Mutating an antibody Fv against a DUF3783 domain-containing protein

The target, a DUF3783 domain-containing protein from Lachnospiraceae: MKETILLFNITDRNTKLKLERILLPLKLRIRRIPVSQYGQTLAALCGLEEPADLPSESAVTPSFSDPMMIFAGLSEMTLDRVLTGLRAQQIRIPYKAILTPTNQHWTPEECFIEIKKEHEQMHGLNQ

The starting antibody Fv: VH: EVQLVESGGGLVQPGRSLRLSCTASGFSLEVYAMSWVRQAPGKGLEWVAEILNDDYDYHTEYAESVKGRFTISRDDSKSIVYLQMNSLRTEDTALYYCTRVLAFGAEPGGRPLYLMNVWGKGTTVTVSS VL: DIQMTQSPSSVSASVGDRVTITCRASQSIGNLLNWYQQKPGKAPKLLIYAANVLESGVPSRFSGSGSGTDFTLTISSLQPEDFASYFCQQAYNYPWTFGGGTKVEME

Folding the sequences together gives this model.
């Protein structure tokens, strides 16, 4: 598959500009997912399966509002460059995941819930 | 080139201490979790300890066999991971590998995808009277 | 702790043979199982993660299958460079645990 990054809820102007500086030189497929597409599976959003027909009217409010990034098919070197770039630019997007055979069947909200659960469990361990 | 190089191994008597170092190059250590895995002569692999990165407040985990005796730590500015080994026993004799861990991804139940995808050459610790 | 039982402990095989190695977890681990290859005198190398996903650069003659408690690593046509030890590892809960290993050696 083409190396792909899915971006959700990246609305801050400064964050967008910093991300472009990191991501554009890497020649990746970058998809900024509109809220109207949050009913799709991650696999569909990555082009791995056909998009579903979605209700066209009701999806004006996102089902989750936190920034999220999904990495699909990135080589080890490319992933390292992205993650290092995020830290160098002080971009704080804690909700990140790699596309897997399991989570590719999830919607963005389903994925976000699991990443958030992981994040909270790991921080709870330090208390 | 992505590399992990362990050092600090040697021959020590039981009850003594030793500190292992793992120097990372070719990648940004602060992005990853790091683990130590050991292999006794002619035996299999045994996970020893792990330290997560700054995103998880450097959380640590230990195998039961080393809890209270070993301490994993990291200095991201120097790209070094340490394993402080106190109260060494003969059963701690092994080749000690440092590993880079990719530990994020979304699996059911909030479980990360976990991979040890870069390994060092190892450093030998021999505990003998 | 999750115990990983790996079999066989060794296999004598010839180039071109199909080799099958099994790994059993003491409880369900979903698909959170990794396979490693270790050549003599070398560090382990990740081959397969999530039970059936090949790591980058791993030849397609390697495949993994299974979920829950029973997992299999298959080498479809053994090559000279595949004579090595192979380890499974559960990635479900701390402490991470490995199988006892399988040594694949020349007949």
């Amino acid at each position: 598959m083409k190396e792909t990054i899915l971006l959700f809820n990246i609305t801050d102007r400064n964050t967008k500009l910093k991300l472009e500086r990191i991501l554009l030189p890497l020649k990746l497929r970058i998809r900024r997912i509109p809220v109207s597409q949050y009913g799709q599976t991650l696999a569909a959003l990555c082009g791995l399966e056909e998009p579903a027909d979605l209700p066209s009217e009701s999806a004006v409010t996102p089902s989750f509002s936190d920034p999220m990034m999904i990495f699909a098919g990135l080589s080890e070197m490319t992933l390292d460059r992205v993650l290092t770039g995020l830290r160098a630019q002080q971009i704080r997007i804690p909700y990140k995941a790699i596309l897997t055979p399991t989570n590719q069947h999830w919607t963005p909200e389903e994925c976000f819930i699991e990443i958030k659960k992981e994040h909270e469990q790991m921080h709870g361990l330090n208390q | 080139e992505v590399q992990l190089v362990e050092s600090g191994g040697g021959l020590v008597q039981p009850g003594r201490s030793l500190r292992l170092s793992c120097t990372a190059s070719g990648f940004s250590l602060e992005v990853y979790a790091m683990s130590w895995v050991r292999q006794a002569p002619g035996k299999g692999l045994e996970w020893v300890a792990e330290i997560l990165n700054d995103d998880y407040d450097y959380h640590t985990e230990y195998a039961e066999s080393v809890k209270g005796r070993f301490t994993i730590s990291r200095d991201d500015s120097k790209s070094i991971v340490y394993l402080q080994m106190n109260s060494l026993r003969t059963e701690d004799t092994a080749l000690y590998y440092c590993t880079r861990v990719l530990a994020f991804g979304a699996e059911p139940g909030g479980r990360p995808l976990y991979l040890m995808n870069v390994w060092g050459k190892g450093t030998t610790v021999t505990v003998s009277s | 702790d999750i115990q990983m039982t790996q079999s066989p402990s060794s296999v004598s095989a010839s180039v071109g043979d199909r080799v099958t190695i099994t790994c059993r977890a003491s409880q369900s681990i979903g698909n959170l199982l990794n396979w490693y290859q270790q050549k003599p005198g070398k560090a382990p190398k990740l081959l397969i993660y999530a039970a059936n996903v090949l790591e980058s650069g791993v030849p397609s003659r390697f495949s993994g299958s299974g979920s829950g408690t029973d997992f299999t690593l298959t080498i479809s046509s053994l090559q000279p460079e595949d004579f090595a030890s192979y380890f499974c590892q559960q990635a479900y809960n701390y402490p991470w645990t490995f199988g006892g290993g399988t040594k694949v050696e020349m007949e």

All structures and binding effects described here are computed, not measured. Numbering runs sequentially along each chain, and antibody residues are marked heavy or light.

The site spans helices, strands and loops. CDR-H3 covers much of it, placing heavy Phe104 in a largely hydrophobic patch around target Phe71, Leu79 and Ile98, then running past target Thr100, Asn103, Trp106 and Glu114. CDR-H1 meets target Asp80 and Leu83, CDR-H2 reaches target Arg87 and the stretch from Met122 to Asn126, and the light chain touches target Pro101 and Thr102. Each step mutates the best design so far, called the parent, and is compared with it.

Step 1 is heavy F104L. The predicted interaction gains strength over the parent. Heavy Phe104 lies against target Phe71, Leu79, Leu83, Lys96, Ala97 and Ile98, and leucine keeps all but Leu83 and Ala97. Elsewhere, heavy Tyr56 gains contact with target His123, while heavy Ser28 loses its hydrogen bond to target Thr84. A smaller, more flexible hydrophobic side chain may fit the patch more comfortably than a rigid ring. This variant becomes the parent.

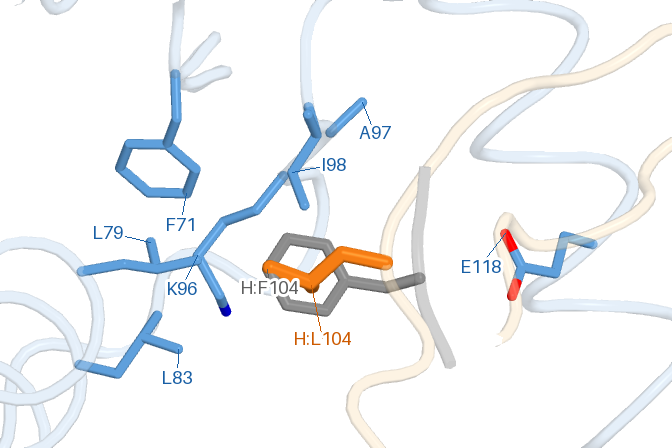
Heavy F104L among target Phe71, Leu79, Leu83 and Ile98, with the old side chain gray, the new one orange and target residues blue. Only one of the repeated predictions is pictured each time, with dashes for its possible hydrogen bonds; the text goes by what most predictions agree on, which may be fewer bonds.

Step 2 is heavy N53T/G105P. Predicted affinity for the target is greatly reduced. In the parent, heavy Asn53 grazes target Arg87, and heavy Gly105 sits close to target Lys96, Ala97, Ile98, Ile115 and Glu118. The variant cannot be placed reliably on the target. Proline adds bulk and restricts the backbone, which this spot may not tolerate, though either mutation could be responsible. The parent stays.

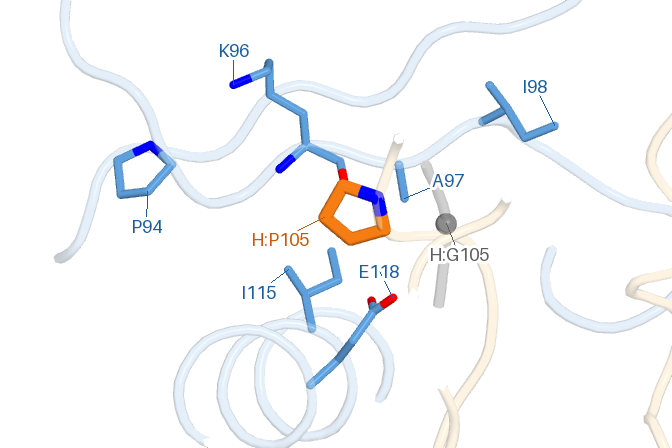
Heavy G105P with target Lys96, Ala97, Ile98, Ile115 and Glu118.

Step 3 is heavy R100Y. In the prediction, this variant seems to bind far less strongly than the parent. Heavy Arg100 forms a salt bridge with target Glu76, and with tyrosine there the modelled complex becomes uncertain. A neutral ring cannot replace the positive charge, so losing that pairing is a likely cause. Arginine is retained.

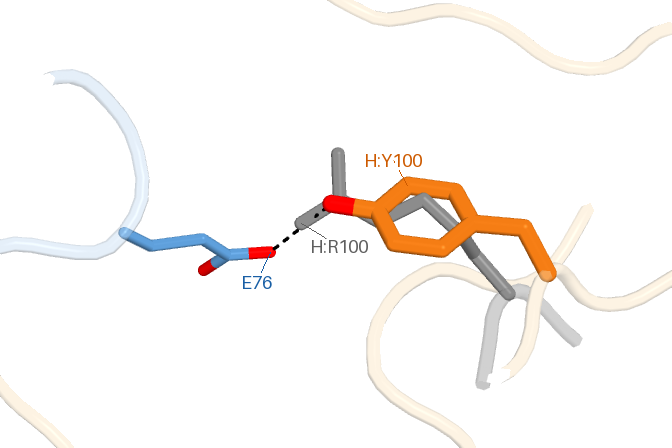
Heavy R100Y beside target Glu76.

Step 4 is heavy E107A/P112Y. By computation, the pair appears to compromise binding. Heavy Glu107 rests against target Thr100 and hydrogen-bonds to it, whereas alanine only brushes target Trp106 and Glu114. Tyrosine at heavy 112 keeps proline's contact with target Glu118 and adds Met122, and heavy Val31 picks up target Thr84. The added packing may not repay the lost hydrogen bond, but this step cannot separate the mutations. Neither is kept.

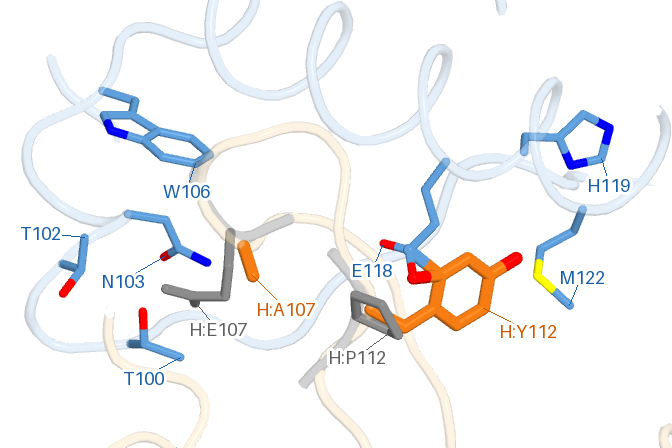
Heavy E107A/P112Y with target Thr100, Trp106, Glu118 and Met122.

Step 5 is heavy H59N/A106M. The modelled interaction loses a great deal of strength against the parent. Heavy His59 leans on target Leu125 and Asn126 and hydrogen-bonds to the latter; asparagine bonds to the backbone of target Met122 instead. Methionine at heavy 106 keeps the backbone bond to target Asn103 and extends its packing from Ile115 to Trp106, Glu114 and Glu118. Heavy Tyr56 also trades target His123 and Asn126 for Glu118, suggesting that CDR-H2 is displaced. Both mutations are dropped.

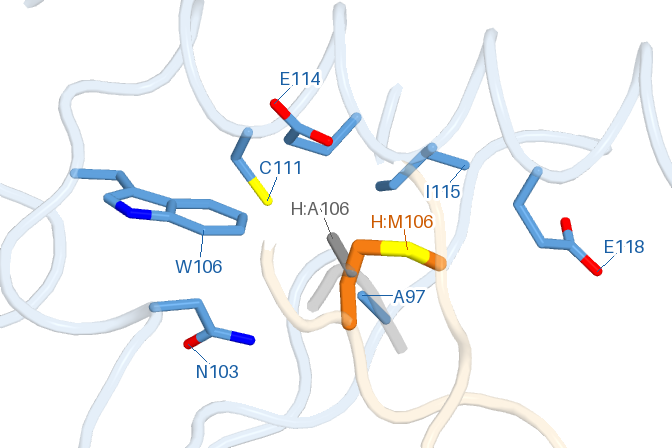
Heavy A106M with target Asn103, Trp106, Glu114, Ile115 and Glu118.

Step 6 is heavy V31I/G105A. Computed affinity falls sharply. In the parent, heavy Val31 contacts target Leu83 and Arg87, and heavy Gly105 lies between the target's strand and helix residues. No dependable complex emerges for the variant, although each mutation adds just one carbon. Together with step 2, this hints that heavy 105 needs glycine's small size or flexibility, but isoleucine may contribute. The parent is unchanged.

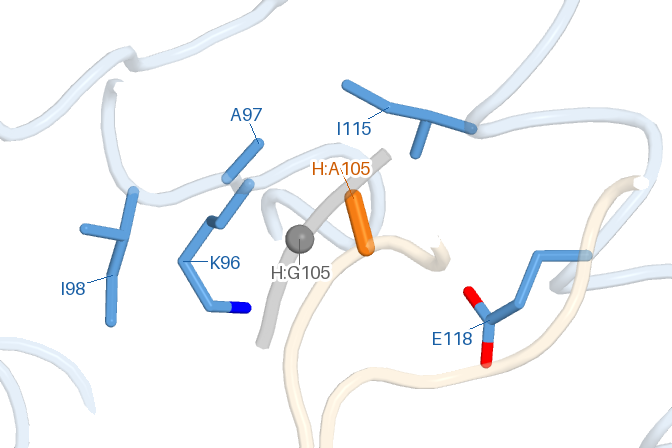
Heavy G105A near target Lys96, Ala97, Ile98, Ile115 and Glu118.

Step 7 is heavy S28R/G110A. As modelled, the variant seems to bind about as strongly as the parent. Arginine at heavy 28 settles against target Thr84, which serine hardly reaches. Alanine at heavy 110 preserves the backbone bond to target Glu114 and adds contact with Lys117 and Glu118. Meanwhile, heavy Asp55 loses its backbone bond to target His123. Gains and losses may cancel, and the pair is not carried forward.

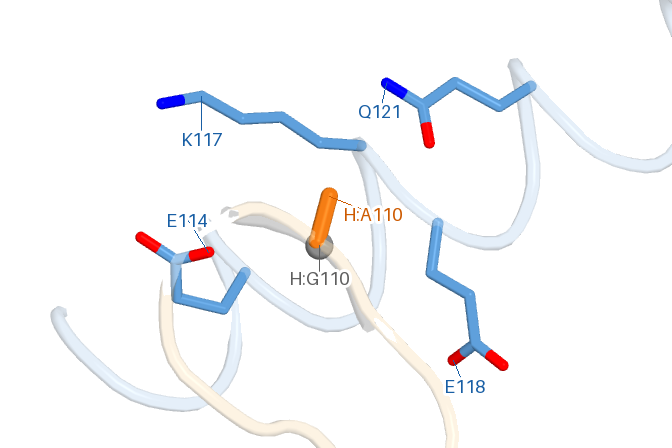
Heavy G110A with target Glu114, Lys117, Glu118 and Gln121.

Step 8 is light A91H. According to the calculation, it appears to be neutral. Neither alanine nor histidine at this CDR-L3 position makes lasting contact with the target, which probably explains why a sizeable change in chemistry matters so little. The parent keeps alanine.

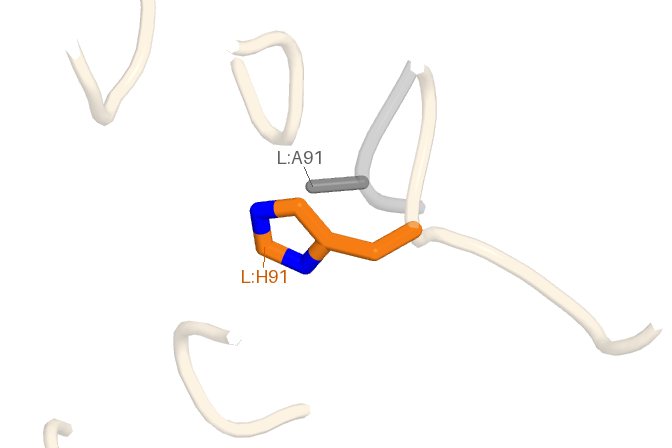
Light A91H, with no target residue near enough to be drawn.

Step 9 is heavy P112Y alone. The computed interaction is weaker than the parent's. Both proline and tyrosine lie against target Glu118, but in the variant heavy Leu104 loses contact with target Leu79. Proline may hold CDR-H3 in a shape that seats the rest of the loop. This mutation could thus account for the loss in step 4, leaving the effect of heavy E107A unresolved. Proline stays.

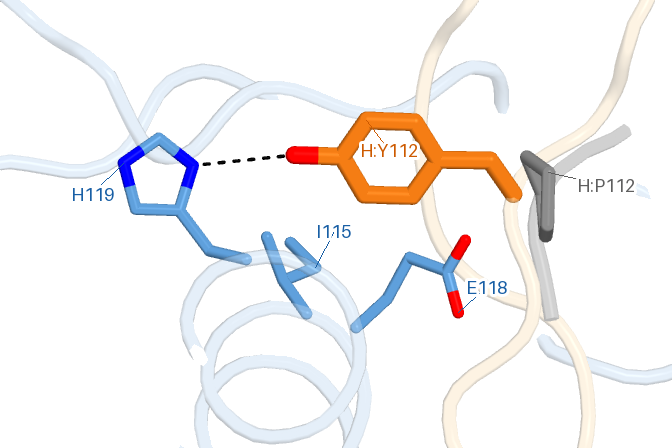
Heavy P112Y beside target Ile115, Glu118 and His119.

Step 10 is heavy Y32P/P108I. Expected affinity is much reduced. In the parent, heavy Tyr32 hydrogen-bonds to target Asp80, and heavy Pro108 nestles against target Thr102 and Trp106. The variant's placement is too uncertain to read contacts from. Proline cannot supply tyrosine's hydroxyl, and adding a proline to one loop while removing one from another could reshape both. The pair is discarded.

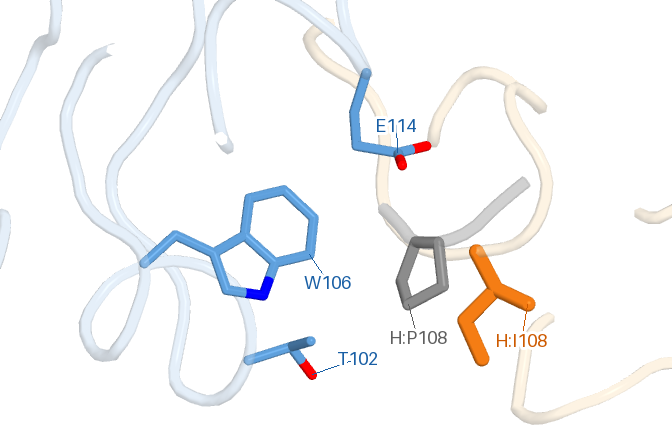
Heavy P108I with target Thr102, Trp106 and Glu114.

Step 11 is heavy D55E/light N52S. This variant seems, in the prediction, to bind more strongly than the parent. Heavy Asp55 has a salt bridge with target Arg87 and a backbone bond to His123, whereas glutamate only skims target Pro94, His119 and His123. Light residue 52 hardly touches target Pro101 before or after, and heavy Ala106 shifts its packing from target Ile115 to Asn103. These contacts do not explain the gain. Both mutations enter the parent.

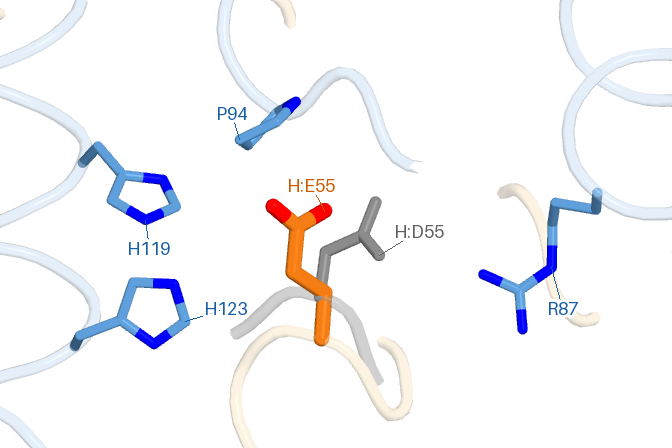
Heavy D55E with target Arg87, Pro94, His119 and His123.

Step 12 is heavy A103V/light E55H. By computation, the pair appears to boost binding. Light Glu55 sits near target Glu76, a like charge; histidine lies against that glutamate and hydrogen-bonds to it. Valine at heavy 103 just reaches target Met122, where alanine has no stable contact. New backbone bonds also link heavy Glu30, Gly105 and Gly110 to target Arg87, Ile98 and Gln121, respectively, though heavy Val31 and Ala106 lose some packing. Relief of charge repulsion is a plausible cause, but neither mutation is tested alone. This variant becomes the parent.

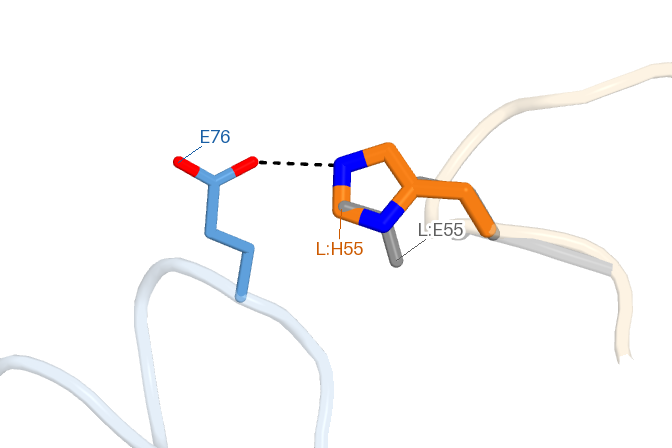
Light E55H beside target Glu76.

Step 13 is heavy G109H. The predicted interaction keeps the strength of the parent. The backbone of heavy Gly109 bonds to target Glu114 and Gln121. With histidine the Glu114 bond persists, while heavy residues 109 and 110 both let go of target Gln121. A contact made through the backbone may leave some freedom in the side chain. The mutation is not adopted.

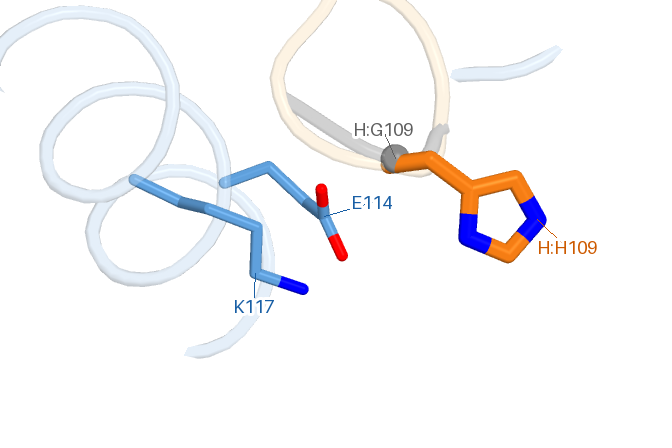
Heavy G109H near target Glu114 and Lys117.

Step 14 is heavy A106Q/P108H. Modelled affinity is reduced. Glutamine at heavy 106 retains the backbone bond to target Asn103 and adds another to Glu118. Histidine at heavy 108 keeps proline's contact with target Trp106 but loses Thr102. Heavy Leu104 also slips off target Leu79, and heavy Gly110 loses its bond to target Gln121, so the larger side chains may be shifting the whole loop. The parent stands.

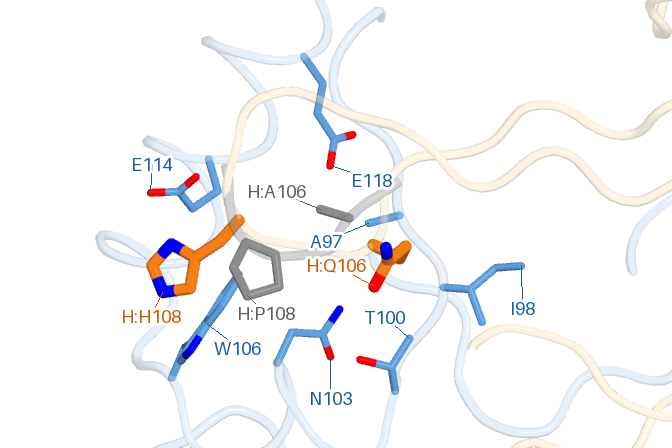
Heavy A106Q/P108H with target Asn103, Trp106, Glu114 and Glu118.

Step 15 is heavy Y56F. As computed, the variant seems to bind about as tightly as the parent. Phenylalanine preserves the packing against target Met122 and His123 and the backbone bond to Asn126, and it adds contact with target His119. The hydroxyl therefore looks dispensable, with ring and backbone doing the work. Tyrosine remains in the parent.

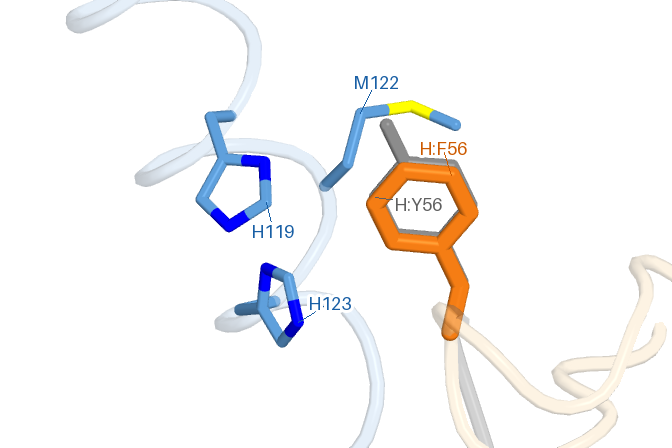
Heavy Y56F with target His119, Met122 and His123.

Step 16 is heavy R100Y/G105R. In the calculation, the pair appears to compromise binding severely. The parent has the salt bridge from heavy Arg100 to target Glu76 and a backbone-to-backbone bond from heavy Gly105 to target Ile98; the variant yields no trustworthy arrangement. Arginine may well crowd heavy position 105, but R100Y alone causes a large predicted loss in step 3, so this says little more about the glycine. Neither mutation is kept.

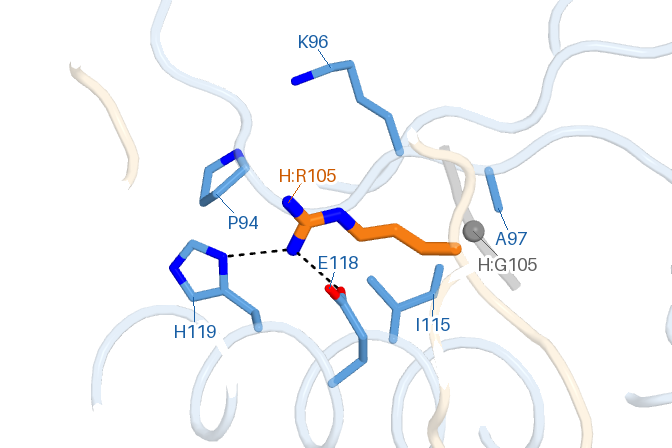
Heavy G105R among target Pro94, Lys96, Ala97, Ile115 and Glu118.

Step 17 is heavy V103F/P108Y. The modelled interaction loses strength against the parent. Phenylalanine at heavy 103 makes fuller contact with target Met122 than valine does, but tyrosine at heavy 108 gives up proline's hold on target Thr102 and Trp106. The backbone bond of heavy Gly105 moves from target Ile98 to Lys96, heavy Leu104 leaves target Leu79, and heavy Gly109 releases target Glu114. CDR-H3 appears to sit differently, and new packing by heavy Ala106 seems not to compensate. The pair is dropped.

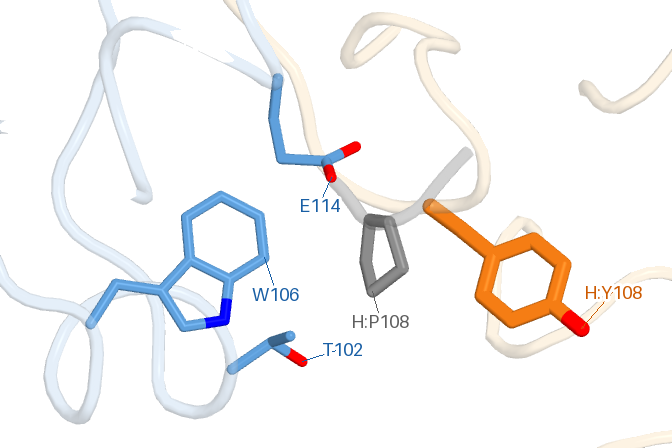
Heavy P108Y with target Thr102, Trp106 and Glu114.

The best design overall is the variant from step 12, carrying heavy D55E/A103V/F104L and light N52S/E55H. It is predicted to bind far more strongly than the starting Fv, and its interface is modelled with confidence.

Its sequence: VH: EVQLVESGGGLVQPGRSLRLSCTASGFSLEVYAMSWVRQAPGKGLEWVAEILNDEYDYHTEYAESVKGRFTISRDDSKSIVYLQMNSLRTEDTALYYCTRVLVLGAEPGGRPLYLMNVWGKGTTVTVSS VL: DIQMTQSPSSVSASVGDRVTITCRASQSIGNLLNWYQQKPGKAPKLLIYAASVLHSGVPSRFSGSGSGTDFTLTISSLQPEDFASYFCQQAYNYPWTFGGGTKVEME

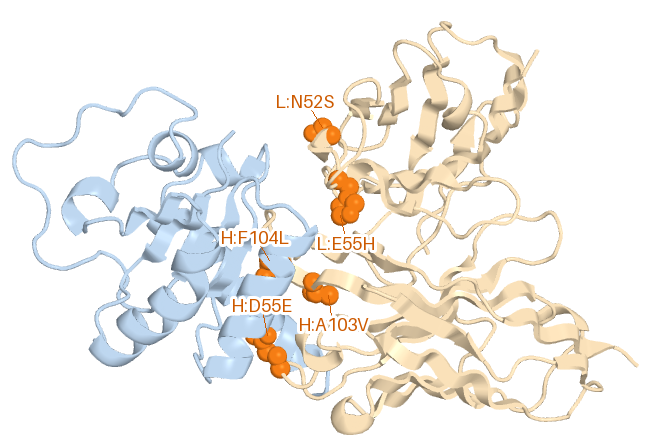
The whole final complex, with the target pale blue, the antibody pale orange and the side chains that differ from the start as orange spheres.

Against this target, the predictions favor a well-seated CDR-H3. Heavy 104 suits leucine better than phenylalanine in the patch formed by target Phe71, Leu79 and Ile98, and several variants with weaker predicted binding lose its contact with Leu79. Proline is preferred to tyrosine at heavy 112. Heavy Gly105, Ala106 and Pro108 also look worth keeping: every larger replacement belongs to a poorer variant, although each comes with a second mutation.

Around target Glu76, the predictions favor the positive charge of heavy Arg100 and, on paired evidence, a hydrogen-bonding histidine in place of an acid at light 55. The final model also retains heavy Tyr32 at target Asp80, heavy Asp54 at target Arg87, and heavy His59 at target Leu125 and Asn126. Either tyrosine or phenylalanine serves at heavy 56, and heavy 28, 109 and 110 and light 91 accept the changes tried without benefit. What the predictions discourage is removing the charge at heavy 100, replacing the CDR-H3 prolines, or adding bulk at heavy 105 and 106, even when the new side chain touches more of the target.